The target is the eukaryotic U6 snRNA-associated Sm-like protein LSm6.

Target sequence: MSSAPPSRKEALTSFIQQIHGRPVVVKLNSGVDYRGVLACLDGYMNIALEQTEEYVNGQLKNKYGDAFIRGNNVLYISTQKRKL

Starting nanobody (VHH) sequence: EVKLVESGGGLVQPGGSLRLSCAASGFDFSYYRMGWYRQTPGKQRDLVADISALGTTNYGDSVKGRFTISRDNTKNTVYLQMNSLKPEDTAVYYCARKGLVGLLESDYWGQGTQVTVSS

A model of the two together, with the target as the first chain:
């Protein structure tokens, strides 16, 4: 039995679940990037990352373990694409 | 207020099993790495096992293959299944919530539960 197409909210929830546990880049309003594995994300863009690295101008500046990023500082979240 | 309450400790014979539980409250449990540590008198606390928010596990060498850490985010509880217990496993076992960078949090510790492995 087929189901109706998912709502916009259900599609967004499904997308968030698909990126859970995957490498992401979190761009802050300051221009700083954090790269890590997405552990938690809430509706306020509060983010928990694992294996977190801080990048400034493309250069690795710090390595953190488990990190929390407040949503008000987040410009966007993207998946980490592999590049050579 | 943050609380971590350990239970399930006791006296057990070598080769036996115990299951420790740590009930957590007062924080968003699903965000945090949780761990079990143990301490014998006169020594520092040693990592037994931890489990990340994603469920990735890490074990101390002396317990790998015998102990299993797990978590249930619906019950805000972390568990330690201890099998094939040895006298060397005798210690106070502490539940820990590992601090998150960016929240200015130190690690938070429970009160501990005694495990004694003796004939």
């Amino acid at each position: 039995m087929s189901s109706a197409p998912p709502s916009r909210k259900e599609a967004l929830t499904s997308f968030i679940q698909q990126i859970h546990g995957r490498p992401v880049v979190v761009k802050l309003n300051s221009g700083v990037d954090y790269r890590g594995v997405l552990a938690c994300l809430d509706g306020y863009m509060n983010i928990a990352l694992e294996q977190t690295e801080e990048y400034v101008n493309g250069q690795l500046k710090n390595k953190y373990g488990d990190a929390f990023i407040r949503g008000n500082n987040v410009l966007y979240i993207s998946t980490q694409k592999r590049k050579l | 207020e943050v609380k971590l309450v350990e239970s399930g400790g006791g006296l057990v014979q070598p080769g036996g099993s115990l299951r420790l539980s740590c009930a957590a409250s007062g924080f968003d449990f699903s965000y945090y790495r949780m761990g079990w540590y143990r301490q014998t008198p006169g020594k520092q606390r040693d990592l037994v096992a931890d489990i990340s928010a994603l469920g990735t596990t890490n074990y101390g060498d002396s317990v790998k293959g015998r102990f299993t850490i797990s978590r249930d985010n619906t019950k805000n509880t972390v568990y330690l299944q201890m099998n094939s217990l040895k006298p060397e496993d005798t210690a106070v076992y502490y539940c820990a919530r590992k601090g998150l960078v960016g929240l200015l949090e130190s690690d938070y510790w429970g009160q501990g539960t005694q495990v004694t492995v003796s004939s």

Every structure and outcome here is a computed prediction, and none comes from a binding experiment.

## A53Y

In the nanobody's CDR2, A53 makes a backbone hydrogen bond to target E50. What happens when A53Y replaces its methyl group with an aromatic side chain?

The variant scores below the starting design, which remains the parent. The model cannot place it confidently on the target. A backbone bond holds this residue close to the surface, so there is probably too little room for a ring.

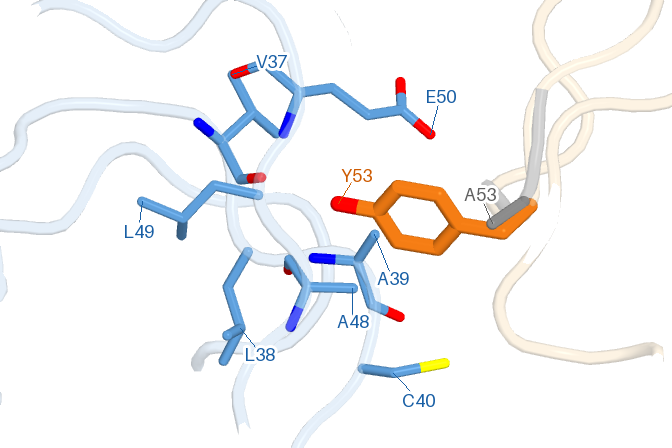
A53Y laid onto the parent's pose near target A39, C40 and E50, with the old side chain gray, the new one orange and target residues blue. The close-ups each come from a single predicted structure, whose polar contacts are dashed; the description keeps to bonds found in a majority of the models.

## L100W

L100, in CDR3, lies against target D66 and F68. How does the larger hydrophobic surface of L100W fare there?

It makes a poorer predicted binder, and the parent stays. No reliable pose emerges. Tryptophan can pack well against phenylalanine, but its rigid indole may not fit the space that leucine occupies.

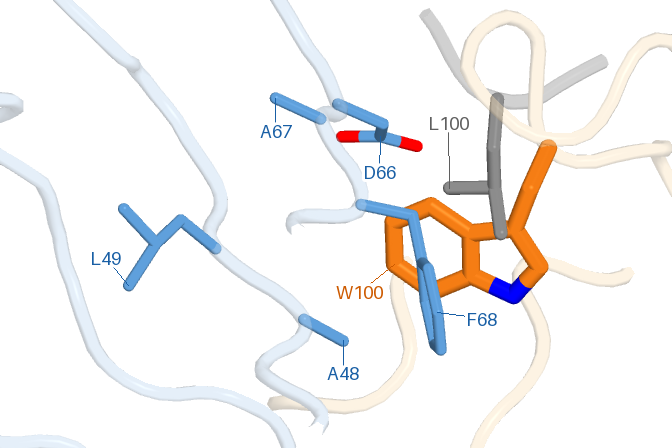
L100W beside target D66, A67 and F68.

## Y31F+T56R

Y31, in CDR1, packs against target C40, A48 and F68 and hydrogen bonds to D42, while T56 in CDR2 has no steady partner. What should we expect of Y31F+T56R?

The pair is computed to be favorable and becomes the parent. F31 gives up the hydrogen bond but extends its packing to target D42, N46 and I47, and R56 forms a salt bridge with target E50. Binder D28 also comes near the like charge of target D42, a possible cost. The ring may settle more snugly without its hydroxyl, and the salt bridge may help, but we cannot divide the credit.

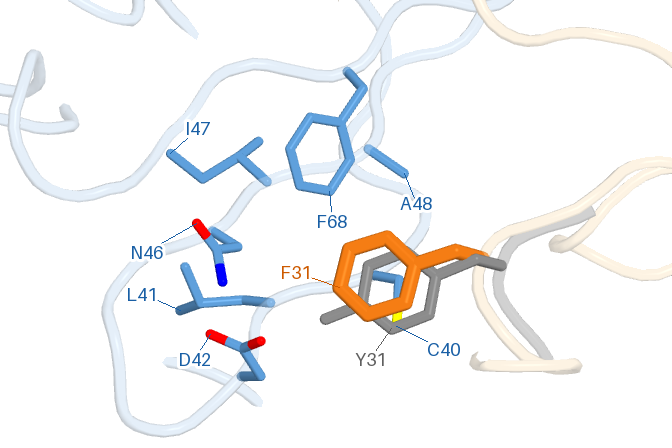
Y31F among target C40, D42, N46, I47, A48 and F68.

## F31M+L100G

Binder F31 now covers target C40, D42, N46, I47, A48 and F68, and binder L100 meets target D66 and F68. What does F31M+L100G do to the design?

By the model, it is less likely to bind than the parent. M31 reaches only target C40, A48 and F68, and G100 just grazes leucine's former partners. Binder R56 gains a contact with target Q51, apparently too little to offset the thinner packing.

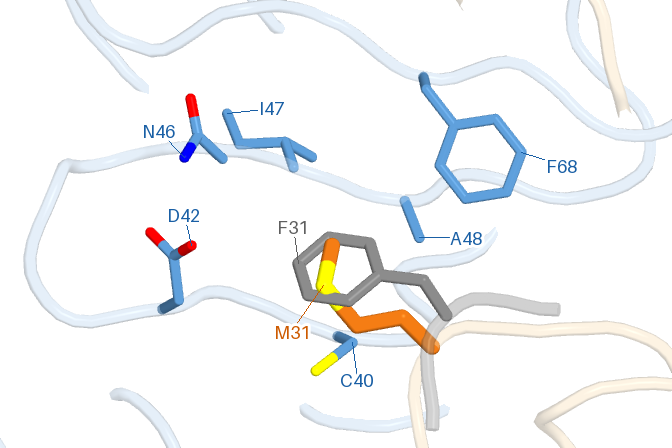
F31M near target C40, A48 and F68.

## F31L+R56M

Suppose we change both the ring on the target's C40 and F68 patch and the arginine paired with target E50. Where does F31L+R56M rank?

It scores far below the parent, with no trustworthy pose to inspect. Methionine cannot form a salt bridge and leucine lacks a flat aromatic face, so either mutation could be responsible.

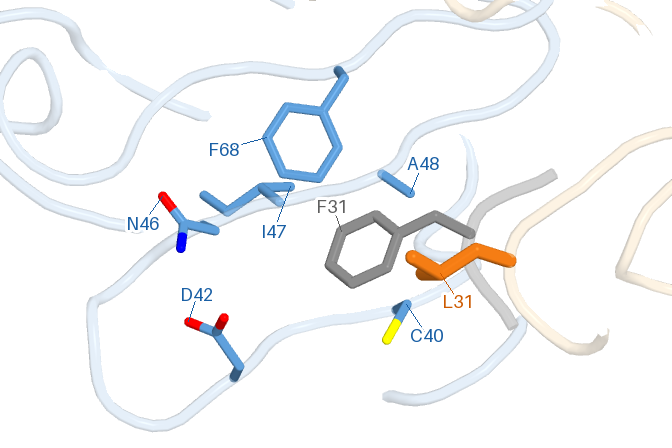
F31L with target C40, I47, A48 and F68.

## F31E

The target patch under binder F31 mixes nonpolar C40, A48 and F68 with polar D42 and N46. How does it receive the charge of F31E?

This mutation is computed to be strongly unfavorable. The model finds no convincing placement. Glutamate would probably have to shed water against a largely nonpolar surface while sitting near another acid, target D42.

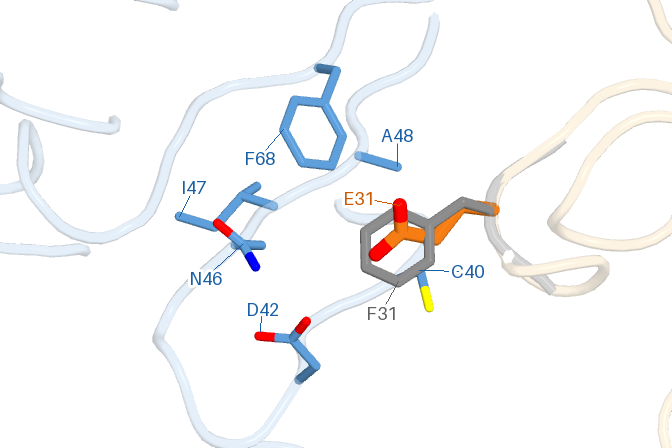
F31E overlaid on the parent's pose, near target C40, D42 and F68.

## F31M

Now take F31M alone, leaving binder L100 intact. What follows when a flexible hydrophobic chain takes over the ring's place between target D42 and F68?

The variant is a poorer predicted binder than the parent. M31 holds only target C40 and F68, although binder D28 no longer sits close to target D42. Methionine thus carries a cost even without L100G, probably because it covers less of the patch.

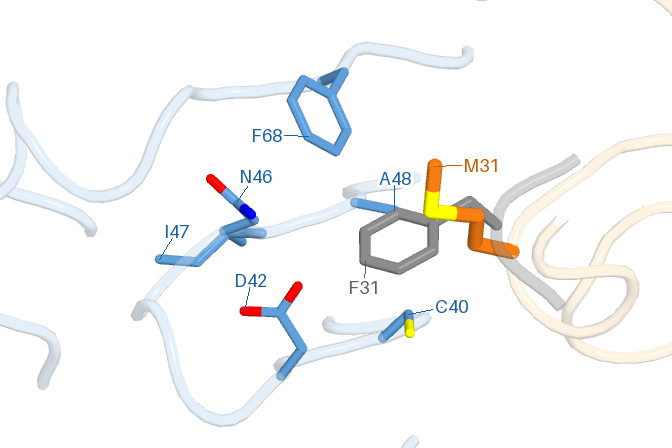
F31M alongside target C40, D42 and F68.

## F31V

Valine is also hydrophobic, but short and branched. What does F31V do where the ring touches target C40, I47, F68 and their neighbors?

It leaves the design much less likely to bind, by the model, and the parent keeps F31. The pose is uncertain, but the larger penalty than with methionine suggests that reach matters as well as hydrophobicity.

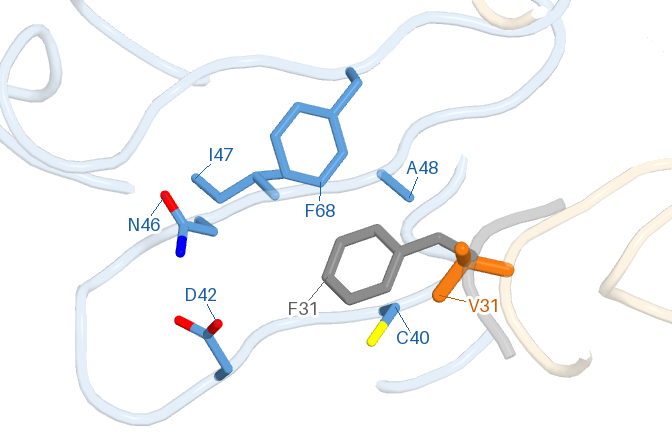
F31V facing target C40, I47, A48 and F68.

## L104D

L104, in CDR3, makes no consistent contact with the target. What, if anything, changes with L104D?

The variant scores above the parent, so D104 is carried forward. Aspartate makes no steady contact either, and the interface does not explain the gain. An effect on the loop's shape or its exposure to water is possible.

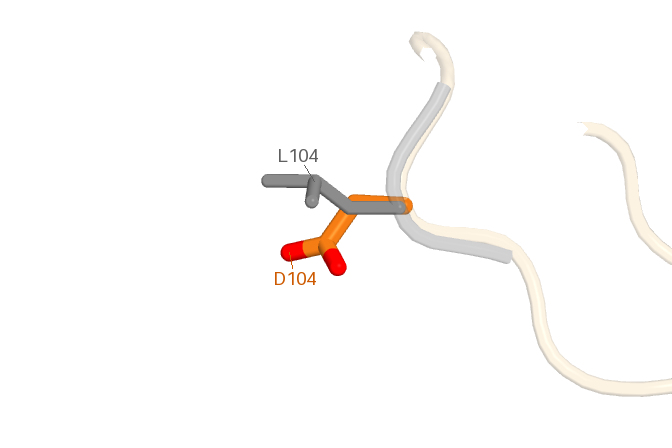
L104D, with no target residue near enough to be drawn.

## S52P

S52, in CDR2, hydrogen bonds to target E50. How does the new parent respond to S52P?

The result is a far poorer predicted binder, for which the model settles on no pose. Proline has neither a hydroxyl nor a backbone NH to donate. It may also bend the loop that presents binder A53 and L54 to the same glutamate.

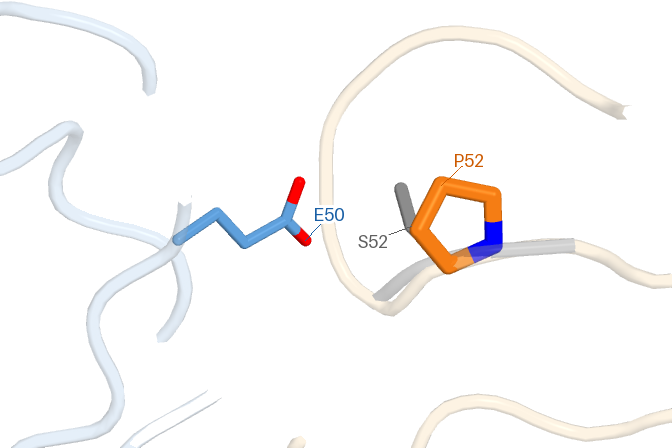
S52P placed on the parent's pose beside target E50.

## F31L+A53D

Binder F31 rests on the patch around target C40, and the backbone of binder A53 bonds to target E50. What comes of F31L+A53D?

The combination is computed to be highly unfavorable. With no dependable structure, we can only infer why. Aspartate would bring negative charge close to target E50, and leucine may cover less than the ring does.

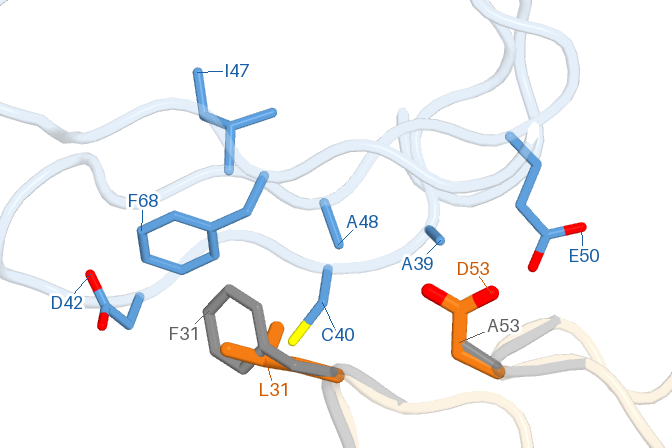
F31L+A53D laid onto the parent's pose, near target C40, E50 and F68.

## A53K+V101F

In CDR3, V101 touches target Y64 and A67 and makes backbone-to-backbone hydrogen bonds with D66 and F68. What about A53K+V101F, which puts a ring there and a positive charge on the residue bonded to target E50?

It scores far below the parent and cannot be positioned with confidence. Aromatic, acidic and basic replacements of binder A53 have now all appeared in losing variants. That fits a shortage of space, though V101F may contribute here.

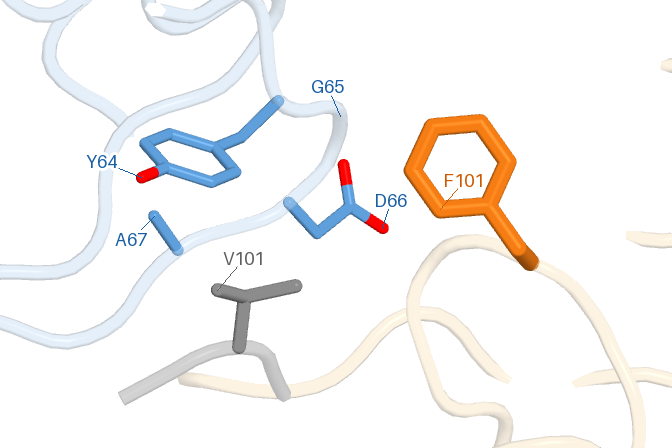
V101F superimposed on the parent's pose by target Y64, D66 and A67.

## L54F+V101Y

L54, in CDR2, nestles among target H20, G21, V37, L38, A39 and E50, with a backbone bond to E50. Binder V101 lies along the target strand from Y64 to F68. How do aromatic residues fare at both sites in L54F+V101Y?

By the model, this variant is far less likely to bind. No clear pose results. Leucine's closely packed site may not admit phenylalanine, or tyrosine may disturb the strand pairing, and this variant cannot tell us which.

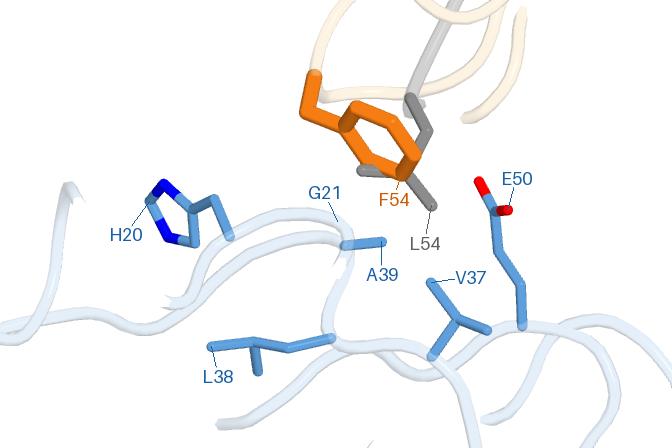
L54F among target H20, G21, V37, L38, A39 and E50.

## R56N+L100K

Binder R56 pairs with target E50, and binder L100 leans on target D66 and F68. What if R56N+L100K moves the positive charge from CDR2 to CDR3?

We get a much poorer predicted binder. N56 only brushes target E50, while K100 keeps target F68 but forms no salt bridge with D66. The design seems to surrender both a charge pair and some packing, and a nearby acid does not guarantee lysine a partner.

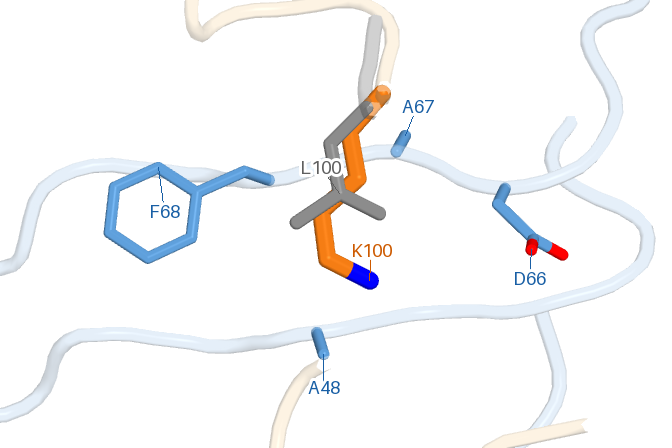
L100K next to target D66, A67 and F68.

## S52Y+R56L

Binder S52 and R56 both engage target E50, through a hydrogen bond and a salt bridge respectively. What is the effect of S52Y+R56L?

It is computed to be very unfavorable, and no credible complex is predicted. Leucine cannot pair with the carboxylate, and tyrosine probably holds its hydroxyl too far out to stand in for serine.

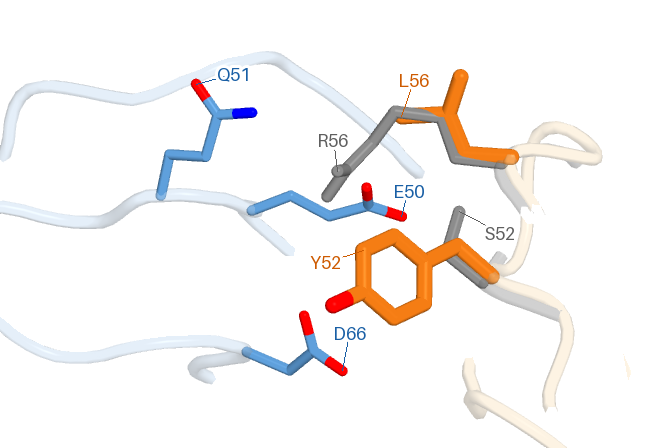
S52Y+R56L overlaid on the parent's pose, with target E50, Q51 and D66.

## F31L+S52A

Consider a pair that adds no bulk or charge. How does F31L+S52A fare, trimming the ring on the target's C40 patch and removing the hydroxyl beside target E50?

This variant scores far below the parent. Its placement is unresolved, but lost packing and a lost hydrogen bond are both plausible causes. Each variant with F31L carries a second mutation, so leucine's own cost is unknown.

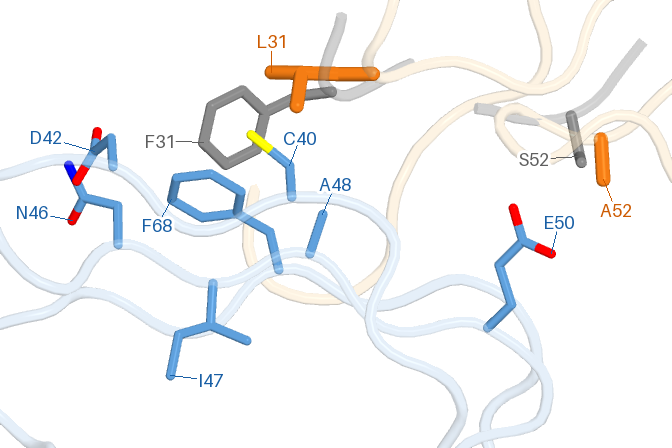
F31L+S52A with target C40, A48, E50 and F68.

## F31V alongside D104

The parent now carries D104, and its F31 still spans the target patch from D42 to F68. What does F31V do in this setting?

Again the design is much less likely to bind, by the model. This time there is a pose, in which V31 touches only target C40 and binder D28 is no longer near target D42. That supports the inference that valine is too short for the patch.

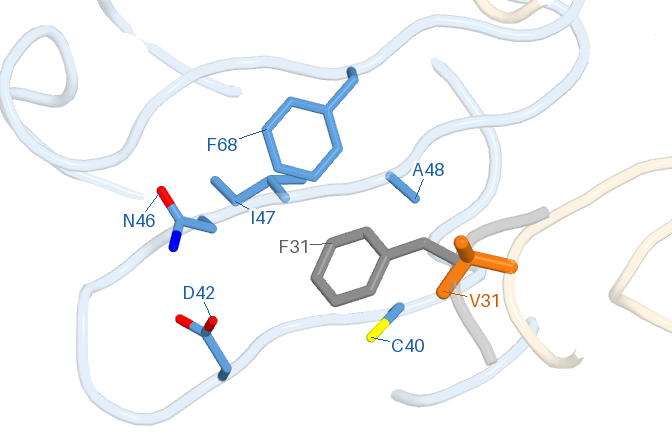
F31V near target C40, D42, A48 and F68.

## S30R+V101R

S30, in CDR1, scarcely reaches target C40. Binder V101 contacts target Y64 and A67 and pairs with the backbone of D66 and F68. What do the arginines of S30R+V101R bring?

They make a better predicted binder, which becomes the parent. R30 packs against target C40. R101 keeps target Y64 and the backbone bond to F68, but loses A67 and the bond to D66, while binder L100 picks up target A67. The added packing may outweigh those losses, and positive charge may suit a surface bearing several acids. Neither mutation is tested alone.

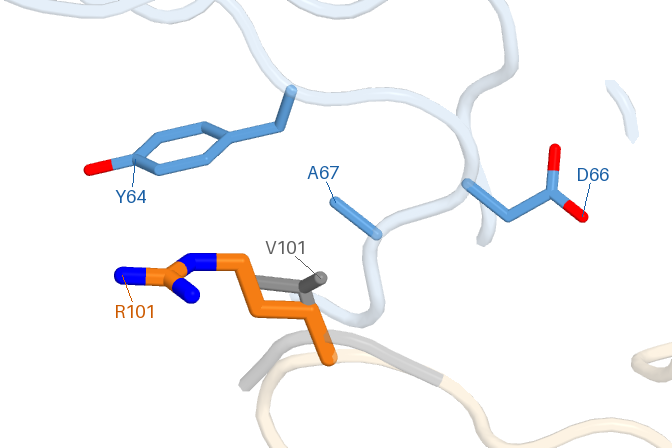
V101R beside target Y64, D66 and A67.

## What LSm6 wants from a binder

The best design overall carries S30R+Y31F+T56R+V101R+L104D. It scores far above the start, and its interface is predicted with confidence.

Final sequence: EVKLVESGGGLVQPGGSLRLSCAASGFDFRFYRMGWYRQTPGKQRDLVADISALGRTNYGDSVKGRFTISRDNTKNTVYLQMNSLKPEDTAVYYCARKGLRGLDESDYWGQGTQVTVSS

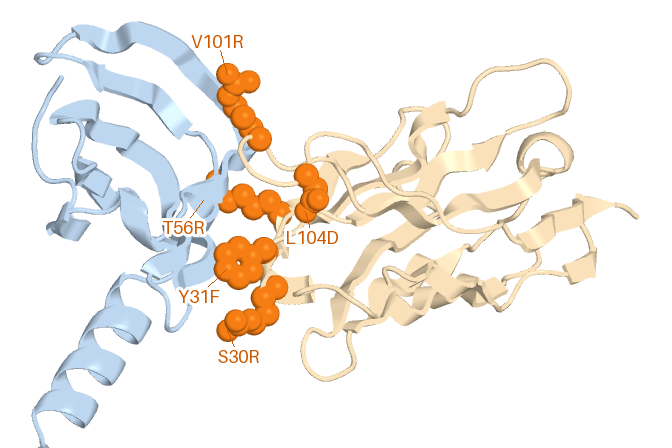
The final complex, with the target pale blue, the binder pale orange and side chains that differ from the start as orange spheres.

In CDR1, the predictions favor phenylalanine at position 31, spread across target C40, D42, N46, I47, A48 and F68. Flexible, short and acidic replacements all score lower. Nearby, binder R30 adds packing on target C40, and binder R33, never varied, keeps a salt bridge to target D66.

In CDR2, they favor a compact loop around target E50, with serine's hydroxyl at 52, a small residue at 53 and leucine at 54. Proline at 52 and a large ring at 53 are best avoided. Arginine is the preferred residue tried at 56, though it is never changed alone and its salt bridge is not among the final model's steady contacts.

In CDR3, they favor leucines at 100 and 103 against target F68, though only 100 is varied, and tryptophan there scores lower. Position 101 can carry a long, charged side chain while keeping its backbone bond to target F68. Outside the contacts, aspartate is preferred to leucine at 104. Overall, the modelled gains come with the central packing and the hydrogen bonds to target E50 preserved.